# Designing a minibinder against a bacterial NlpC/P60 domain-containing protein

Target sequence: MDDVFRTYLDPAFRYEWSRGPARVASRAEALRGGLNCVALAHLVLQDLFGHRLPASLRSLEMFRDRAHFEPVPAQARPRAGDLVWFGVADPPVPPEEFVPRYRDGELLNFRDFAVNHVAIHTGDRVGDDFLLLHASSTEGTNALWPLRRFADYPRYARTYGIRRLRAPLRRHER

Starting binder sequence: RTLKEALEIAKKNPKAKKFFKYHLSAFKQDVEELKFSGKFTPEELEKAFDRFIEDFFDSVDVYVFR

Computed backbone of the complex, before any changes:
Amino acid sequence: MDDVFRTYLDPAFRYEWSRGPARVASRAEALRGGLNCVALAHLVLQDLFGHRLPASLRSLEMFRDRAHFEPVPAQARPRAGDLVWFGVADPPVPPEEFVPRYRDGELLNFRDFAVNHVAIHTGDRVGDDFLLLHASSTEGTNALWPLRRFADYPRYARTYGIRRLRAPLRRHER
Amino acid sequence: RTLKEALEIAKKNPKAKKFFKYHLSAFKQDVEELKFSGKFTPEELEKAFDRFIEDFFDSVDVYVFR
């Protein structure tokens, strides 16, 4: 497991839903005020690959983005830094049919977007499962979970896709 | 906008009923999280309920009343 992942396992990190990439720009800021799962993904990718994603890329924008990310087939070999997107199993509208409504740059209907959580492949395994880093509201801090554990939670019951930062943006890839 | 209004809409419109059930389930999960986090207060419960009502109407405004 790359040392970057270990630096995000400090028990001082707290989960804060409202602290996404627009409010958290560094590990130090995340330690002071907490972070959500998207902010953690931004920080981990910045530390792994040297690429700072635009703060406007939140769950909806990142999941749909094709400029910074490419989709990874479910059967493909995972790589450290791959983003796994989770959500509810039976959403009221499919993610591809979701229509965003904004007010003053704030997404009003965010709960209708089925894809609600992101975890990061560490590149390590636990037994025959993959080990993922995420900011966990369940644990109140950052945690390592086996991929299969996410399905135990109704909020994360379905994997909606895997995203990989495109090769030209992986400036420090090892 | 109120719970009574939301129920009346959900009774008359199957698509709105789907969103009502969805957001009600999310509210129940929010309440369970309040209980287990030690934040189960009347104030936090009222915030969670208000969010449920707002979320329902935001959904119907987009998908039912357009």

Every structure and outcome here comes from computational prediction, and none from an experiment.

## The middle of helix 2

The binder's Gln29 only grazes the target's Pro154 and Arg155. Is it correct to say that the Q29F variant outperforms its parent sequence, the starting design?

No, it is predicted to underperform, and we leave it behind. The variant cannot be placed on the target with confidence, so its contacts offer no explanation.

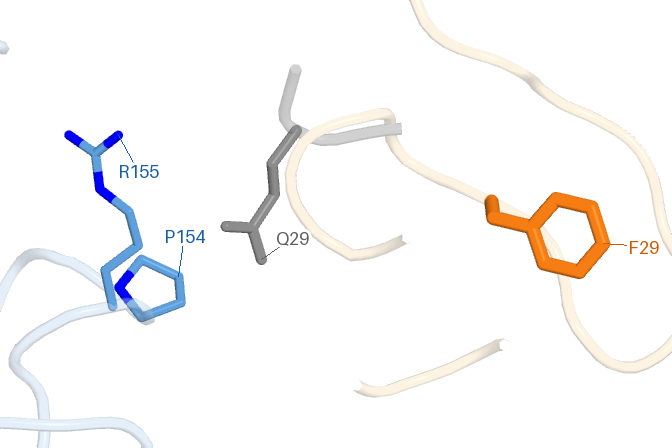
Q29F laid onto the parent's pose near target Pro154 and Arg155, with the old side chain gray, the new one orange and target residues blue. In every panel, a dashed line is a polar contact in that particular model; the description keeps to bonds found in a majority of the models.

A turn away, the binder's Ala26 makes light contact with target Arg111. Does the A26W variant outperform the parent sequence?

Yes, it is predicted to bind far better, and A26W is carried forward. Trp26 rests against both Arg111 and Arg155 of the target. A broad indole ring suits arginine's flat charged group and aliphatic stem, and it probably fills space that alanine leaves empty.

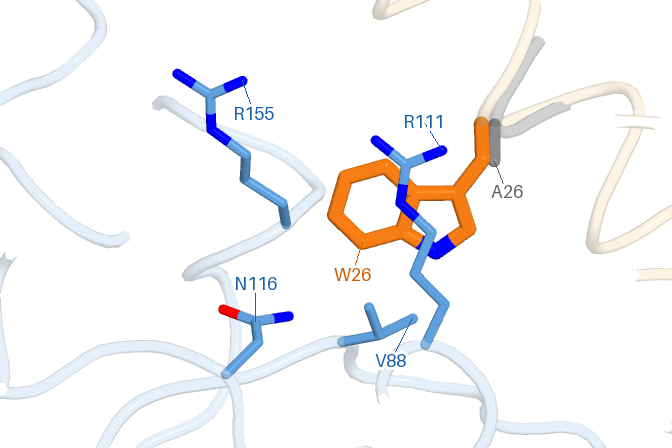
A26W with target Val88, Arg111, Asn116 and Arg155.

## Around the target's Pro92

The binder's Lys18 lies against target Pro92. Would the K18D variant bind less well than the parent sequence?

No, about as well in the prediction, and the parent stays. The shorter Asp18 only brushes the proline. Elsewhere, binder Trp26 gains contact with target Asn116 and binder Gln29 hydrogen-bonds to the backbone of target Arg155, while binder Phe19 loses target Asp112. The lysine's contact seems dispensable.

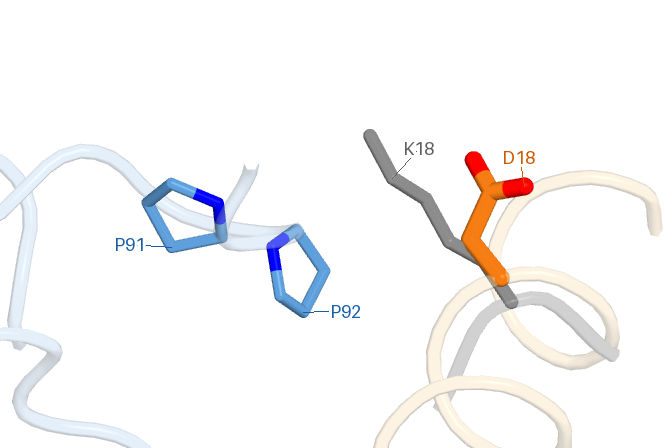
K18D with target Pro91 and Pro92.

The binder's Tyr22 touches target Val88, Pro92 and Arg111, and hydrogen-bonds to that arginine's backbone. Can we say that Y22H outperforms the parent sequence?

No, predicted performance is on par, so tyrosine stays for now. His22 preserves the hydrogen bond and the contacts with Val88 and Pro92, suggesting that a smaller polar ring can do much the same job. Binder Trp26 and Gln29 gain contacts, while the salt bridge from binder Asp61 to target Arg101 disappears.

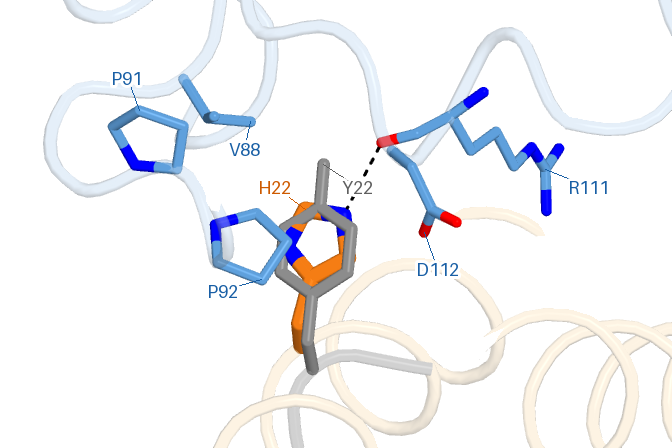
Y22H with target Val88, Pro91, Pro92, Arg111 and Asp112.

## The polar residues of helix 3

The binder's Ser59 hydrogen-bonds to target Asp112. Does S59A outperform the parent sequence?

No, they are predicted to perform alike, and we keep serine. Without a hydroxyl, Ala59 merely grazes Asp112. Binder Lys18 gains a salt bridge to target Asp90, while binder Phe19 and Asp61 lose target Asp112 and Arg101, respectively. The hydrogen bond may be worth little, or the new bridge may offset its loss.

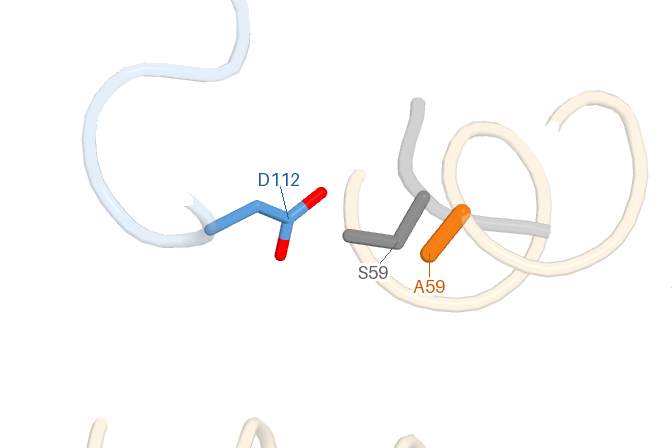
S59A with target Asp112.

The binder's Asp61 forms a salt bridge with target Arg101. Would D61N bind less well than the parent sequence?

Yes, it is expected to bind less well, and it is dropped. The neutral Asn61 finds no lasting partner on the target. Losing a negative charge near the arginine is a plausible cause, but the bridge alone cannot explain the result, since it also vanishes with Y22H and S59A at no evident cost.

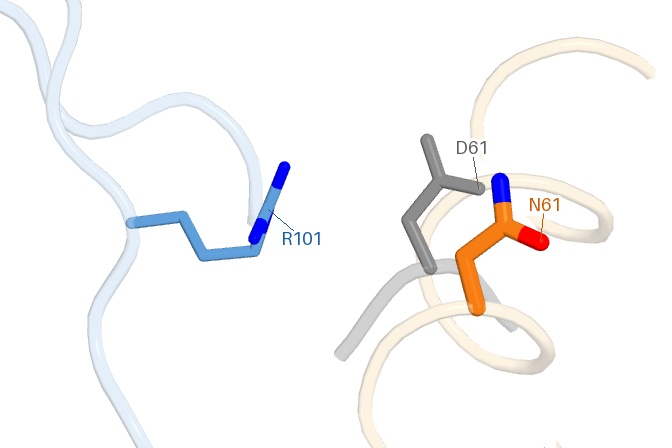
D61N with target Arg101.

## Along helices 1 and 2

The binder's Lys15, early in helix 2, has no stable contact with the target. Is it correct to say that K15L outperforms the parent sequence?

It is: predicted binding improves, and K15L joins A26W in the parent. Leu15 lightly touches target Pro92 and Val93, while binder Tyr22 gains target Pro91 and binder Trp26 gains target Val88. Leucine probably extends the nonpolar surface facing this loop and helps the helix settle against it.

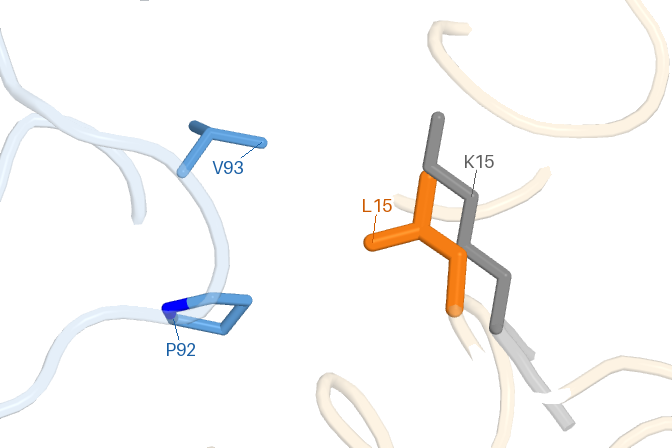
K15L with target Pro92 and Val93.

In this new parent, binder Gln29 still only skims target Pro154 and Arg155. Does Q29F outperform the parent sequence here?

No, it is predicted to bind far worse, and glutamine stays. Phe29 lies against Arg155, but that arginine's salt bridge with binder Glu33 is lost, as are the contacts that binder Tyr22 and Trp26 have just gained. A bulky ring with no hydrogen-bonding groups may disturb how the helix sits at this polar spot.

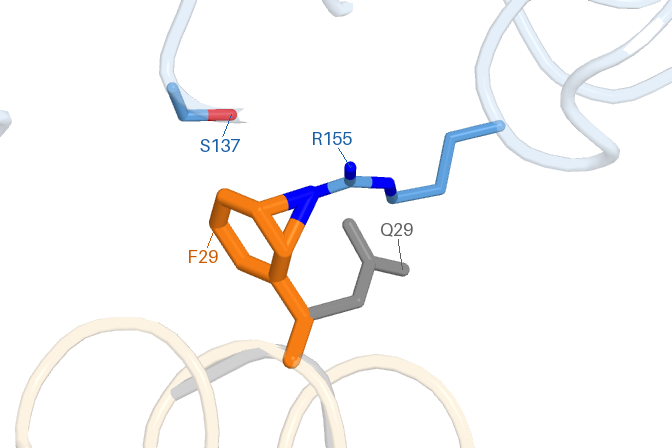
Q29F with target Ser137 and Arg155, the parent binder laid onto the new pose.

On helix 1, the binder's Lys11 makes no persistent contact with the target. Would the charge reversal K11E bind less well than the parent sequence?

No, modelled binding is about the same, and the parent is unchanged. Glu11 likewise finds no partner, which probably explains the tolerance. Binder Trp26 loses target Val88 and binder Asp55 loses its salt bridge to target Arg111, without an apparent penalty.

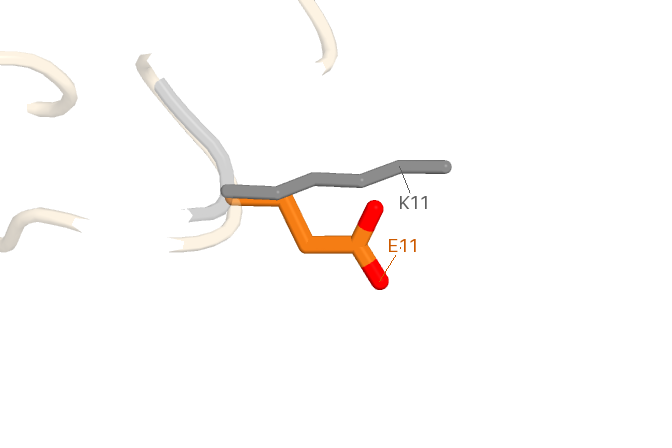
K11E, with no target residue near enough to be drawn.

## The aromatic residues of helix 2

The binder's Phe19 nestles against target Pro92, Val93 and Asp112. Is it fair to say that F19E outperforms the parent sequence?

No, it underperforms by a large predicted margin and is discarded. No reliable bound arrangement emerges, so we can only reason from the parent. Glutamate would put a charge against nonpolar proline and valine, close to an aspartate that should repel it.

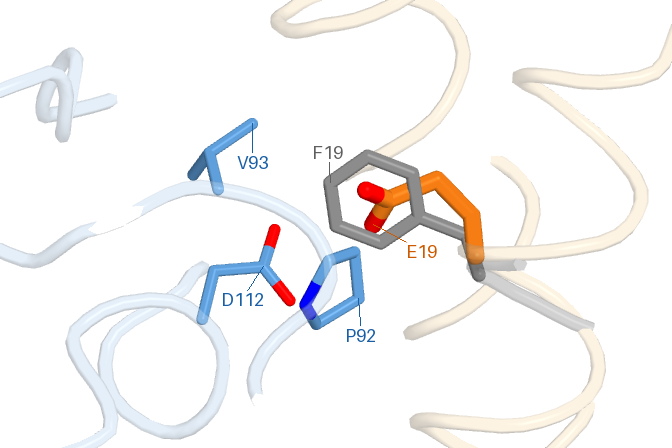
F19E laid onto the parent's pose, with target Pro92, Val93 and Asp112.

The binder's Trp26 now reaches target Val88, Arg111, Asn116 and Arg155. Does W26L outperform the parent sequence?

No, its computed binding is worse, and tryptophan stays. Leu26 retains only Arg111, while binder Tyr22 loses target Pro91 and binder Asp55 loses its bridge to Arg111. Being hydrophobic is apparently not enough without the reach of the indole.

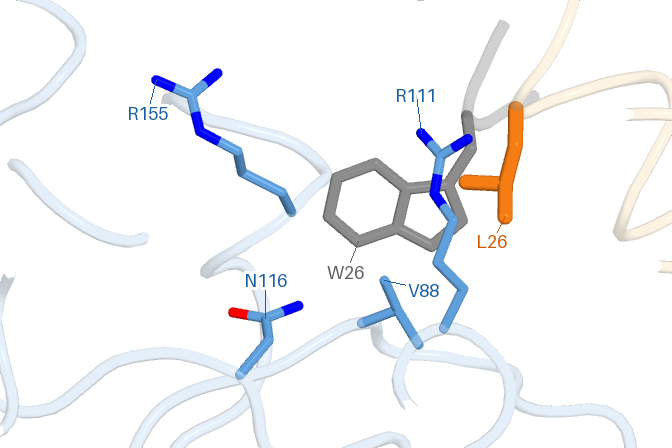
W26L with target Val88, Arg111, Asn116 and Arg155.

The binder's Tyr22 currently contacts target Val88, Pro91, Pro92 and Arg111, with its hydrogen bond to the Arg111 backbone. Would Y22I bind less well than the parent sequence?

No, it is predicted to bind about as well, and it is not adopted. Ile22 meets target Val88, Pro92 and Asp112 without the hydrogen bond, and the binder shifts. Its Lys18 gains target Asp90 and Pro91, while its Glu33 and Asp58 lose salt bridges to target Arg155 and Arg101, respectively. The interface seems able to trade one set of contacts for another.

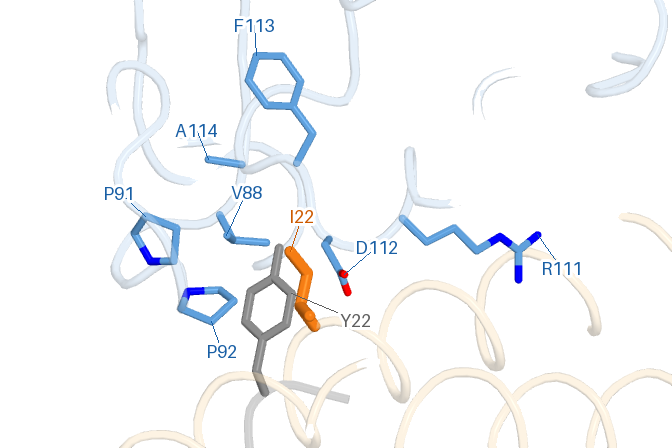
Y22I with target Val88, Pro91, Pro92, Arg111, Asp112, Phe113 and Ala114.

Return to binder Trp26, set among target Val88, Arg111, Asn116 and Arg155. Is it correct to say that W26N outperforms the parent sequence?

No, it underperforms in the prediction and is set aside. Like leucine, Asn26 reaches only Arg111, and the same contacts are lost elsewhere. Alanine, leucine and asparagine all fall short of tryptophan, which points to size and aromatic surface as the likely requirements.

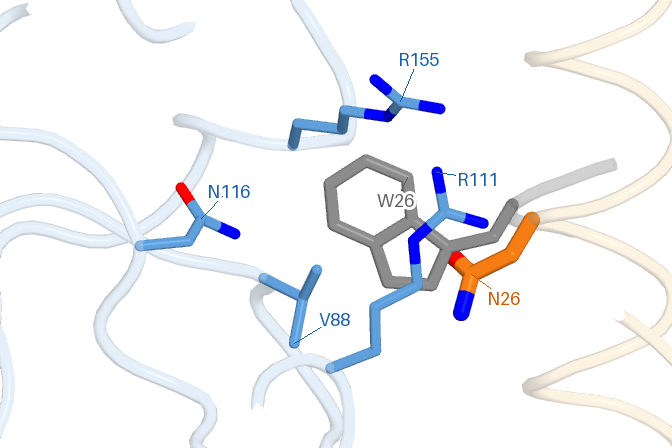
W26N with target Val88, Arg111, Asn116 and Arg155.

## Facing the target's arginines

Binder Tyr22 sits against target Val88, Pro91, Pro92 and Arg111, while binder Asp58 forms a salt bridge with target Arg101. Does the Y22H/D58I variant outperform the parent sequence?

Yes, it is predicted to bind better, and both mutations enter the parent. His22 keeps Val88, Pro92 and the hydrogen bond to the Arg111 backbone. Ile58 lies against target Arg101 and Leu108. Binder Glu33 gains target Ser137, although binder Asp55 and Asp61 lose their salt bridges.

Nonpolar contact with the leucine and the arginine's stem may outweigh the lost charge pairs. Y22H alone makes little difference in an earlier parent, but D58I is never tested alone, so the gain belongs to the pair.

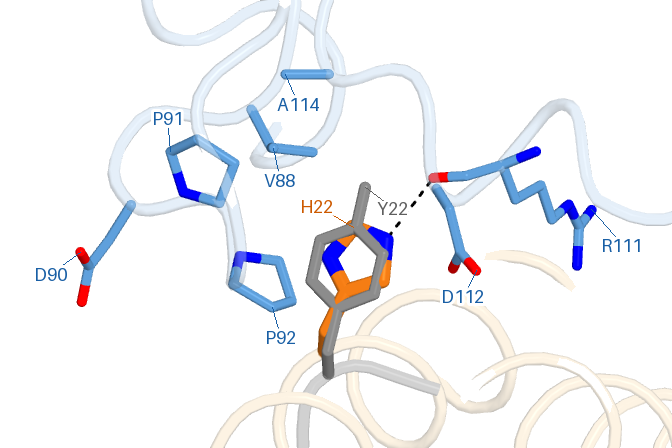
The Y22H mutation of Y22H/D58I, with target Val88, Asp90, Pro91, Pro92, Arg111, Asp112 and Ala114.

The binder's Glu33 touches and hydrogen-bonds to target Ser137, and forms a salt bridge with target Arg155. Would E33D bind less well than the parent sequence?

No, about as well by prediction, and glutamate stays. The shorter Asp33 gives up Ser137 but holds the salt bridge, so the serine contact probably adds little.

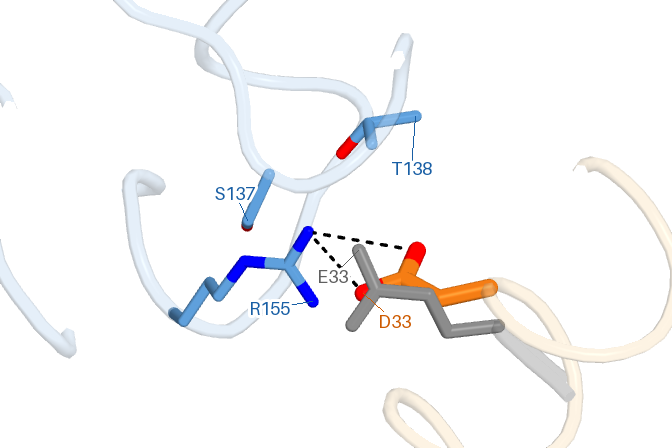
E33D with target Ser137, Thr138 and Arg155.

Binder Phe19 contacts target Pro92, Val93 and Asp112. Binder Gln29 now rests against target Pro154 and Arg155 and hydrogen-bonds to the latter's backbone. Can we say that F19L/Q29F outperforms the parent sequence?

No, it is predicted to underperform, and neither mutation is kept. Leu19 retains only Pro92, and Phe29 touches Arg155 without the hydrogen bond. Binder His22, Trp26 and Glu33 also lose interactions. The result agrees with the earlier Q29F variants, but we cannot separate out the effect of F19L.

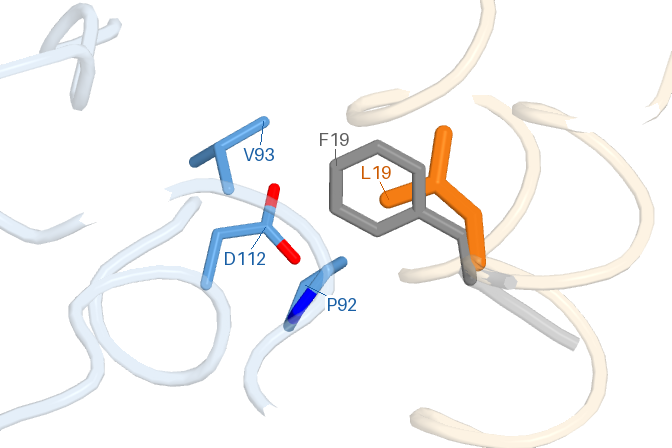
The F19L mutation of F19L/Q29F, with target Pro92, Val93 and Asp112.

## The whole interface

The best design is K15L/Y22H/A26W/D58I. It is predicted to bind far better than the start, with a confidently modelled interface.

Final binder sequence: RTLKEALEIAKKNPLAKKFFKHHLSWFKQDVEELKFSGKFTPEELEKAFDRFIEDFFISVDVYVFR

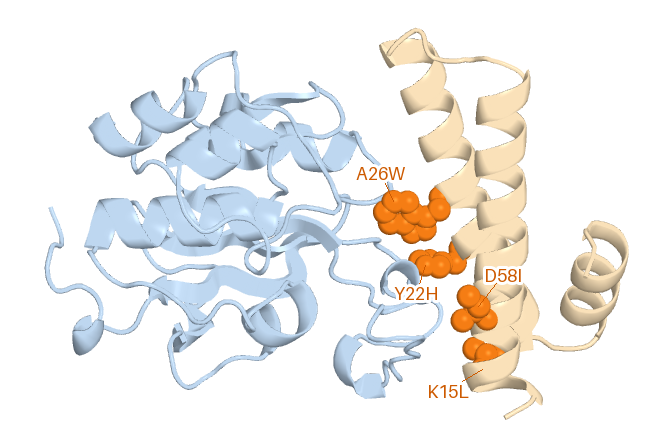
The final complex, with the target pale blue, the binder pale orange and side chains that differ from the start as orange spheres.

So what does this target want from a binder? On helix 2, the predictions favor a large aromatic at position 26, where tryptophan spans target Arg111, Asn116 and Arg155. They also favor nonpolar side chains facing target Pro92 and Val93, as the binder's Phe19 and Leu15 provide. Beside target Arg155, glutamine is preferred to phenylalanine at binder position 29, and either acid serves at 33. Binder position 22 accepts tyrosine, histidine or isoleucine, and positions 11, 18 and 59 tolerate the mutations tried.

On helix 3, the predictions favor keeping Asp61, and placing Ile58 against target Arg101 and Leu108 in combination with binder His22. The modelled interface also pairs binder His23 with target Asp112, binder Asp30 with target Arg111, and binder Val62 and Tyr63 with the target loop around Val99, though no variant tests these.

The binder changes to avoid, by these predictions, are a negative charge at 19, a smaller side chain at 26, phenylalanine at 29 and a neutral amide in place of the acid at 61.